Mutant notes on a helical minibinder against Proteophosphoglycan 5

The binder lay across a mixed patch of Proteophosphoglycan 5, where exposed aromatic rings sat among charged side chains and open stretches of backbone. All structures and binding effects in these notes were predicted by computation; none was measured.

Target sequence: MTIHRPGLPEDLPPGEALWGRWALLAAIGATTAEEQRASGYRTGLWVDAEGLHHDDSGCTWWTMSRLGEGRFVLYGEDESSGVKWHRTPIDMLAGGPDWLPYDELRDRIEGYELGCVYWYEDGAWARAPYPDDLRDDGLDCGMSGFVDREQVLGELSDRVDDPDGDGVGTAGFLADAEAHRLRPEFLLGRLRPARHDDAPLDLPAVARALDLAGLTGSS
Starting binder: MSLYEKFKKIFDNVMEQQGEDLSKDELKEYEEEHEKFLEKLDELERAGDELGVILLRFEYKEFMREVMLIARANWAKKEKKEKKKR

Predicted starting complex, target first:
Amino acid sequence: MTIHRPGLPEDLPPGEALWGRWALLAAIGATTAEEQRASGYRTGLWVDAEGLHHDDSGCTWWTMSRLGEGRFVLYGEDESSGVKWHRTPIDMLAGGPDWLPYDELRDRIEGYELGCVYWYEDGAWARAPYPDDLRDDGLDCGMSGFVDREQVLGELSDRVDDPDGDGVGTAGFLADAEAHRLRPEFLLGRLRPARHDDAPLDLPAVARALDLAGLTGSS
Amino acid sequence: MSLYEKFKKIFDNVMEQQGEDLSKDELKEYEEEHEKFLEKLDELERAGDELGVILLRFEYKEFMREVMLIARANWAKKEKKEKKKR
Repeated sequence: MTIHRPGLPEDLPPGEALWGRWALLAAIGATTAEEQRASGYRTGLWVDAEGLHHDDSGCTWWTMSRLGEGRFVLYGEDESSGVKWHRTPIDMLAGGPDWLPYDELRDRIEGYELGCVYWYEDGAWARAPYPDDLRDDGLDCGMSGFVDREQVLGELSDRVDDPDGDGVGTAGFLADAEAHRLRPEFLLGRLRPARHDDAPLDLPAVARALDLAGLTGSS
Repeated sequence: MSLYEKFKKIFDNVMEQQGEDLSKDELKEYEEEHEKFLEKLDELERAGDELGVILLRFEYKEFMREVMLIARANWAKKEKKEKKKR
């Protein structure tokens, strides 16, 4: 287990690596149909102008936004976690830097539509202080699949041709995504459709998502 | 964990954290309403009604928000009474 309950800032990989892992998984599933769909109905993983998104079609959703200059905000919830329901209100924005999108975050908090916020600046994650009796913040219920690098590799190996069967090429794509220097032509040439989805690959949509996420250039 | 199990866990957490600020009548009402949500979820999932499940999820969120708002209002009334007695 790599994420505590409640989560600790050190449970998360560096912001650039987390971004790369999540964005790669989101991009390889991109389709033109989903790009054109209203955001209120999207589930799974996707990239848009606001950032990276995860929605499990249940009680867990997360967004990661890139603010430039190595700054990220990670926010969302698992509704079964304790922060927004805690008997004594928790200020999940306490100690936050000036650059957070406060208008949007406060609106969500007032509506009981947000349960967790982490921010990344100067090479480190941080969050608000929690009371001692909080049992979880839901970080593990949405981020475990990205924090666990082996789980990311497993997801990729279902989607990426590996003719030698040893996983080295797939690990290389992940490392390149984490470093934000992925060469899309090599990845696009190795992709295959998901097993339980008979829709064909939408390589132009994948390429657009990789570019939108900034995985193919310097950050 | 299924959405059914998630609904139960959410309700259990809210009752644990906020339940002492709900009257016995409110608790009974909310428990009955929550059972209706669980029954409807089962019905929709057995029917394969994916849009219906999405809509029910939004309705459930509004229900739990309302329970929270009532618990907070009751807590505020208790605080006012305790201040006047002191």

At the centre of the patch was the target's W85, on a helix, with H86, R87 and P89 in the loop after it and Y112 close by. One edge was formed by S57, G58, C59 and S80, with the acids D55 and D78; R135 lay at another. The binder, 86 residues long, used two helices. On helix 1, I10 and V14 rested on W85, K6 paired with D78, and E16 with R135. On helix 3, M64 and M68 covered W85, while R57 paired with D55. Each mutant below was compared with the parent, the best design up to that point.

1. R72F was predicted to leave a far poorer binder than the parent, which was kept. R72, on helix 3, had hydrogen-bonded to the backbone of the target's H86 and R87 and lain against P89. F72 only grazed W85 and H86, and the modelled pose shifted: the binder's K9 left S80 for D140 and C141. Phenylalanine has neither the charge nor the hydrogen-bonding groups of arginine, which probably explains part of the loss.

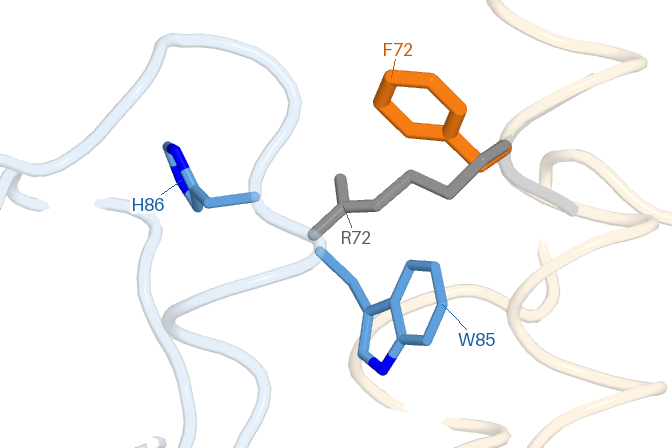
R72F in close-up, with the old side chain gray, the new one orange and the target's W85 and H86 blue; the old binder is laid onto the new pose. Throughout, dashed lines are the polar contacts of just the one model drawn; the text counts only contacts that most of the models share.

2. With Q17N, the binder was expected to bind the target far worse, so the parent stood. Q17, on helix 1, had touched W85 and H86, and both its side chain and its own backbone had hydrogen-bonded to R87. For the mutant, the model settled on no reliable arrangement. Asparagine carries the same amide on a shorter side chain, so lost reach was a possible cause, but no contacts could confirm it.

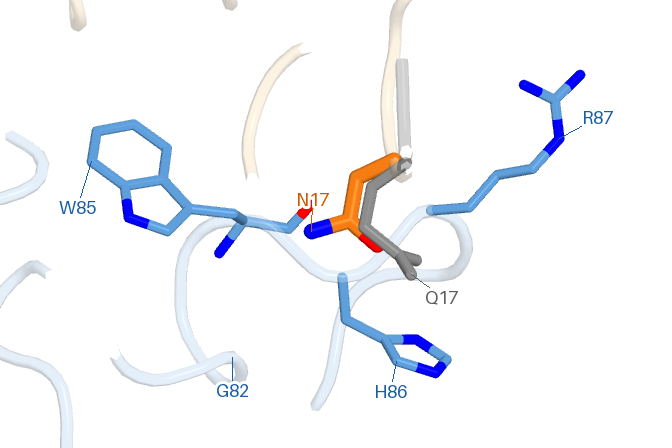
Q17N in close-up, laid onto the earlier design's pose, with the target's G82, W85, H86 and R87.

3. The predicted effect of R72Q on binding, judged against the parent, was a large reduction, and it was not carried forward. The substitution replaced the same helix 3 arginine with a polar, uncharged side chain. Q72 made only slight contact with W85 and H86, and the pose moved as it had with F72, L3 again leaving the target's G58. Glutamine can hydrogen-bond, so polarity alone was apparently not enough here; the missing charge or length may have mattered.

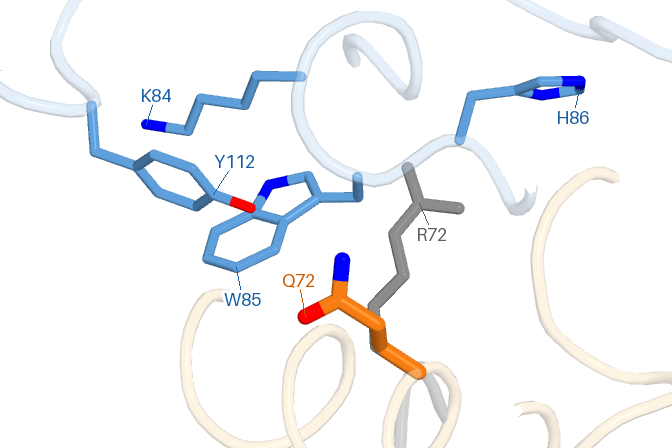
R72Q in close-up, the old binder laid onto the new pose, with the target's K84, W85, H86 and Y112.

4. Measured against the parent, R72M was predicted to give a much poorer binder, and the parent was retained. M72 did rest on W85, unlike the two earlier replacements, but the hydrogen bonds to the backbone of H86 and R87 were gone and the same shift of pose appeared. One more greasy contact on the tryptophan seemingly did not repay the lost polar ones.

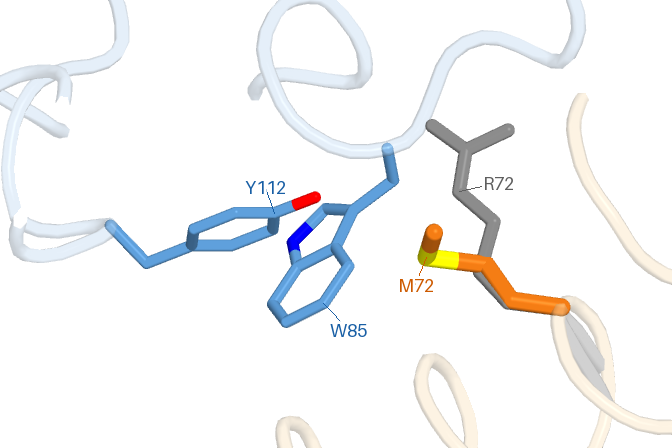
R72M in close-up, the old binder laid onto the new pose, with the target's W85 and Y112.

5. K9N and R57D were made together, and the pair was predicted to bind the target far worse; neither was kept. N9, on helix 1, still touched S80. On helix 3, R57 had paired with the target's D55 and hydrogen-bonded to the backbone of G58, whereas D57 sat near E79, acid facing acid. That repulsion is a likely contributor, though the two substitutions were not separated. K6 also exchanged D78 for E79, and F7 and I10 lost C59.

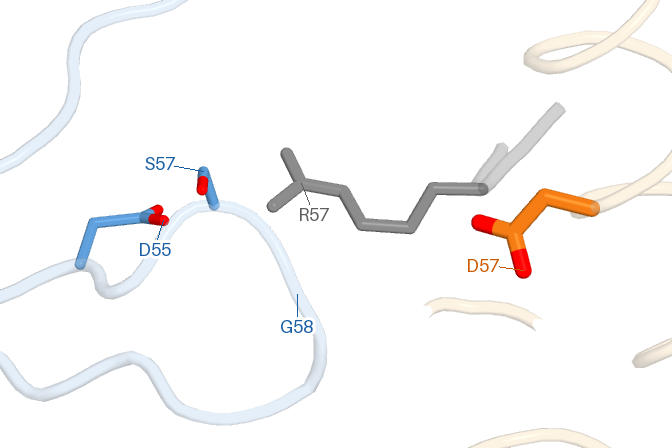
R57D in close-up, with the target's D55, S57 and G58.

6. The predicted effect of I10T with W75L, judged against the parent, was an improvement, and both became part of the new parent. I10, on helix 1, had lain against C59, E79, S80 and W85. T10 gave up C59, kept the others and added a hydrogen bond to the backbone of S80. On helix 3, L75 grazed R87 much as W75 had. The new polar contact may have helped, but the credit cannot be divided between the two.

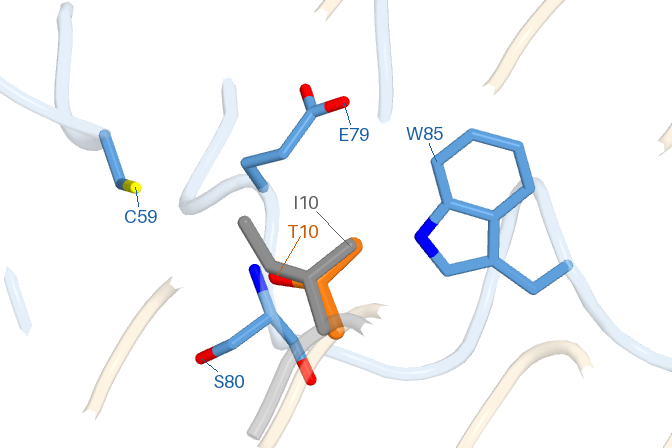
I10T in close-up, with the target's C59, E79, S80 and W85.

7. N13D was predicted to leave a far poorer binder than the parent, and it was dropped. N13, on helix 1, had hydrogen-bonded to the backbone of the target's S80. With D13, the modelled complex reached no dependable pose. The two side chains are close in size, so the added negative charge is the likelier problem, although no contact showed how it acted.

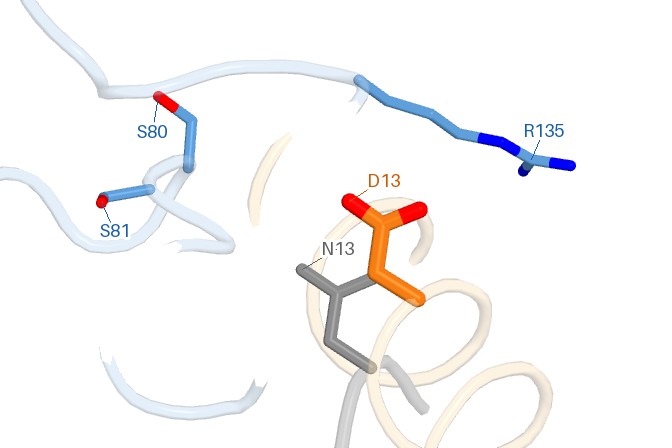
N13D in close-up, with the target's S80, S81 and R135.

8. With R72T, the binder was expected to bind the target about equally well, and the parent was left unchanged. In this parent, R72 only skimmed P89 and Y112, having lost its firmer hold on P89 when T10 and L75 came in. T72 skimmed Y112 alone. With so little contact at stake, the smaller side chain probably had little to lose.

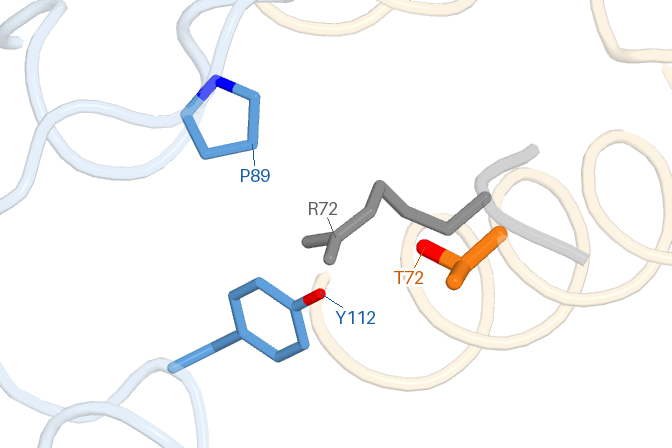
R72T in close-up, with the target's P89 and Y112.

9. The predicted effect of R57K, judged against the parent, was neutral, and it was not carried forward. R57 had paired with D55 and hydrogen-bonded to the backbone of G58. K57 lost that pairing but hydrogen-bonded to the backbone of D56 and lay against S57 and C59. Lysine keeps the positive charge beside this acidic edge, which may be why the change was tolerated.

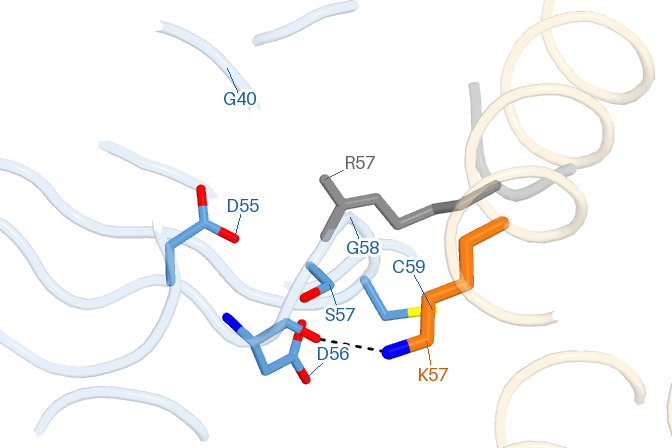
R57K in close-up, with the target's G40, D55, D56, S57, G58 and C59.

10. L51V and L75H, both on helix 3, were predicted together to leave the binder essentially unchanged, and the parent stayed. L51 had touched the target's Y41; the smaller V51 made no lasting contact. H75 brushed R87, as L75 had. Both positions seemed to lie at the margin of the interface, though one effect could have masked the other.

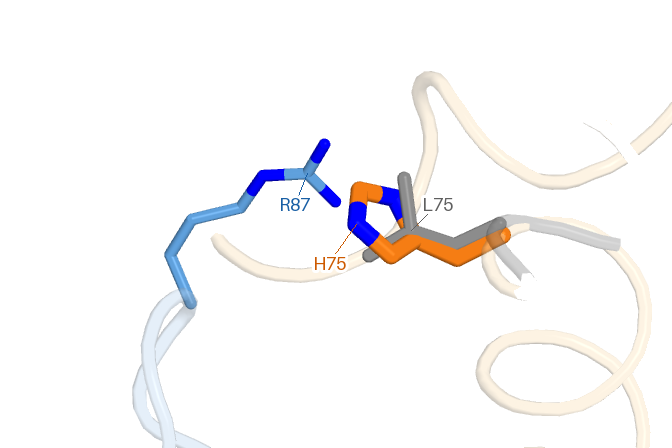
L75H in close-up, with the target's R87.

11. With V14P and E16S, both on helix 1, the binder was predicted to bind the target far worse, and neither was kept. V14 had rested on W85, and E16 had paired with R135. The double mutant gave no pose that could be trusted. Proline tends to break a helix, and serine lacks the negative charge that answered R135; either could have done the damage.

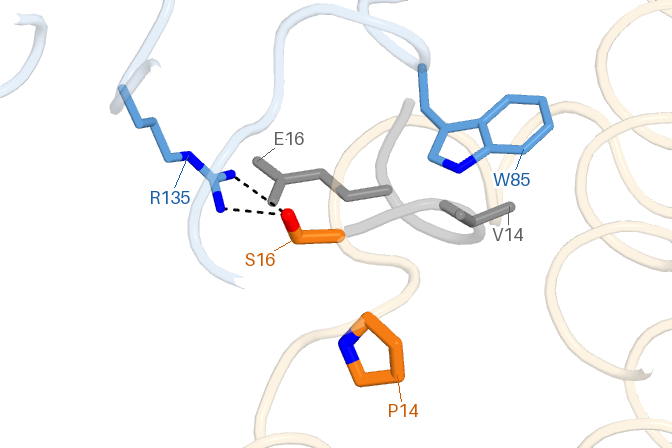
E16S and V14P in close-up, with the target's W85 and R135.

12. The predicted effect of K61H with R65V, judged against the parent, was an improvement, and both were carried forward. On helix 3, K61 had paired with E77 and touched E79. H61 instead hydrogen-bonded to E79 and to the backbone of G111, and lay against Y112. V65 covered W85 and Y112, where R65 had touched G111 and Y112. Aromatic and greasy surfaces plausibly suit these rings, but the shares are unknown, and R57 lost D55 in the process.

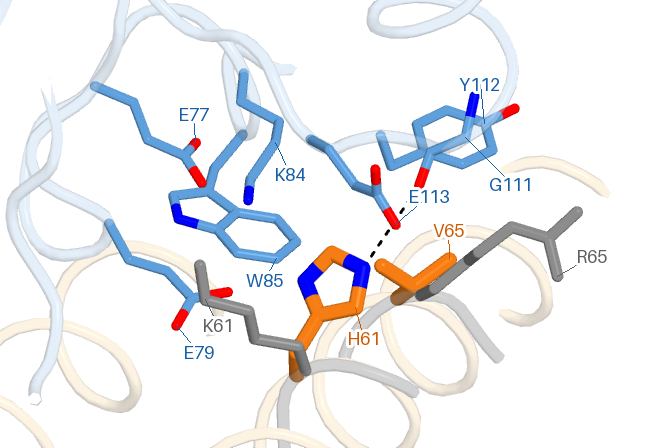
K61H and R65V in close-up, with the target's E77, E79, K84, W85, G111, Y112 and E113.

13. E20D and R57M were predicted, as a pair, to leave a binder no better or worse than the parent, which was kept. E20, in the loop after helix 1, had paired with R87; the shorter D20 made no steady contact. M57 gave up the hydrogen bond to the backbone of G58 but lay against G58 and C59. New contacts from K6 to S80 and from the backbone of Q17 to R87 may have offset the losses.

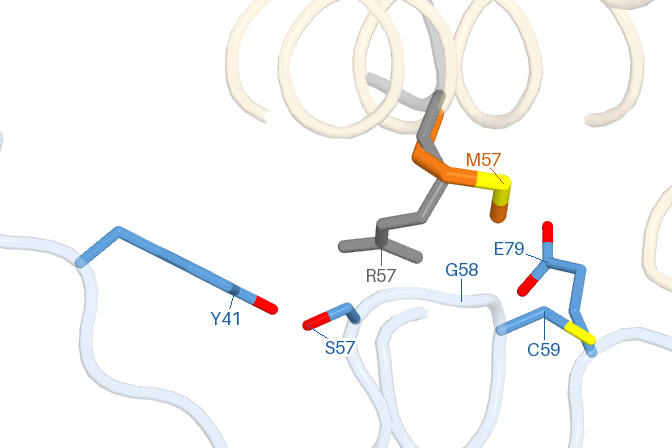
R57M in close-up, with the target's Y41, S57, G58, C59 and E79.

14. With Q18H, the binder was expected to bind the target better, and the substitution joined the parent. H18, on helix 1, kept the hydrogen bond to the backbone of W85 that Q18 had made and also lay against R87. K6 lost its hydrogen bond to T60. As the only change, H18 can take the predicted gain, probably through the added contact of its ring with R87.

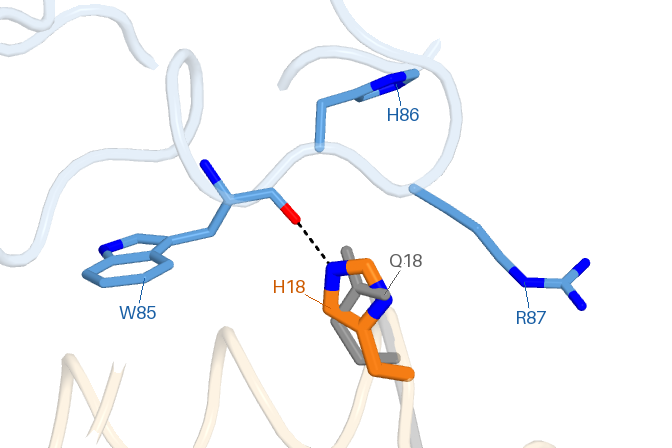
Q18H in close-up, with the target's W85, H86 and R87.

15. The predicted effect of Q17N with R57K, judged against the parent, was neutral, and neither was adopted. N17 kept every contact of Q17 with W85, H86 and R87, so in this setting the shorter amide reached far enough. K57 still hydrogen-bonded to the backbone of S57 and G58. Contacts from H18 to R87, I54 to Y41 and H61 to E113 disappeared, without a predicted cost overall.

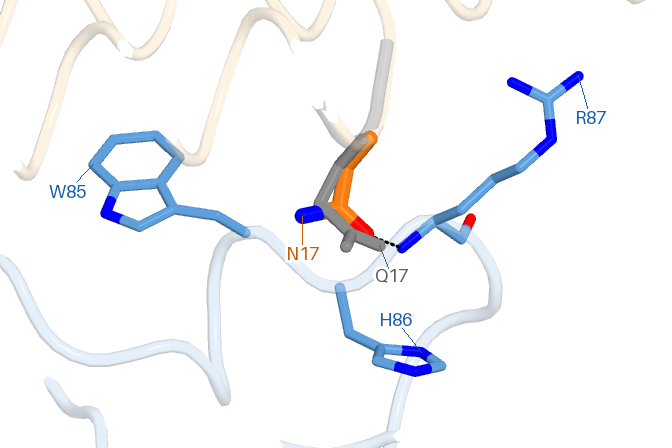
Q17N in close-up, with the target's W85, H86 and R87.

The best design was therefore the parent from mutant 14, carrying I10T, Q18H, K61H, R65V and W75L. It was predicted to bind far better than the starting binder.

Final binder: MSLYEKFKKTFDNVMEQHGEDLSKDELKEYEEEHEKFLEKLDELERAGDELGVILLRFEYHEFMVEVMLIARANLAKKEKKEKKKR

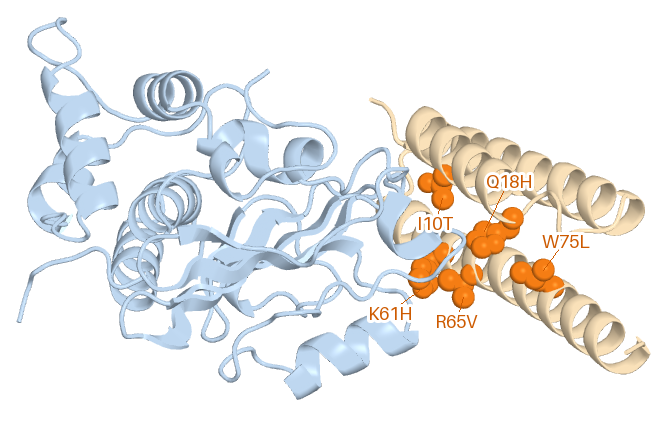
The whole final complex, with the target pale blue, the binder pale orange and the side chains that differ from the start shown as orange spheres.

The predictions favor a binder that covers W85 and Y112 with modest greasy side chains: V14 and M64 on W85, L69 on Y112, and V65 and M68 on both. V65 arrived with H61, so its own share is unproven. Around that core, they favor small polar groups facing S80: N13, where aspartate should be avoided, and T10, whose gain came alongside L75. H18 is the clearest single gain, beside W85 and R87. H61 suits the stretch from E79 to Y112, again with shared credit.

Charge should oppose charge: K6 toward D78, E16 toward R135, and D21 toward R87. Position 57 accepted lysine, and methionine in a pair, but aspartate appeared in a failing pair and is best avoided near D55 and E79. Proline at 14 is also a poor risk within the helix. Positions 17 and 72 depended on their surroundings: N17 failed in the starting design but was tolerated later beside K57, and R72 resisted phenylalanine, glutamine and methionine early on, yet later accepted threonine. Such positions are worth testing again whenever the parent changes.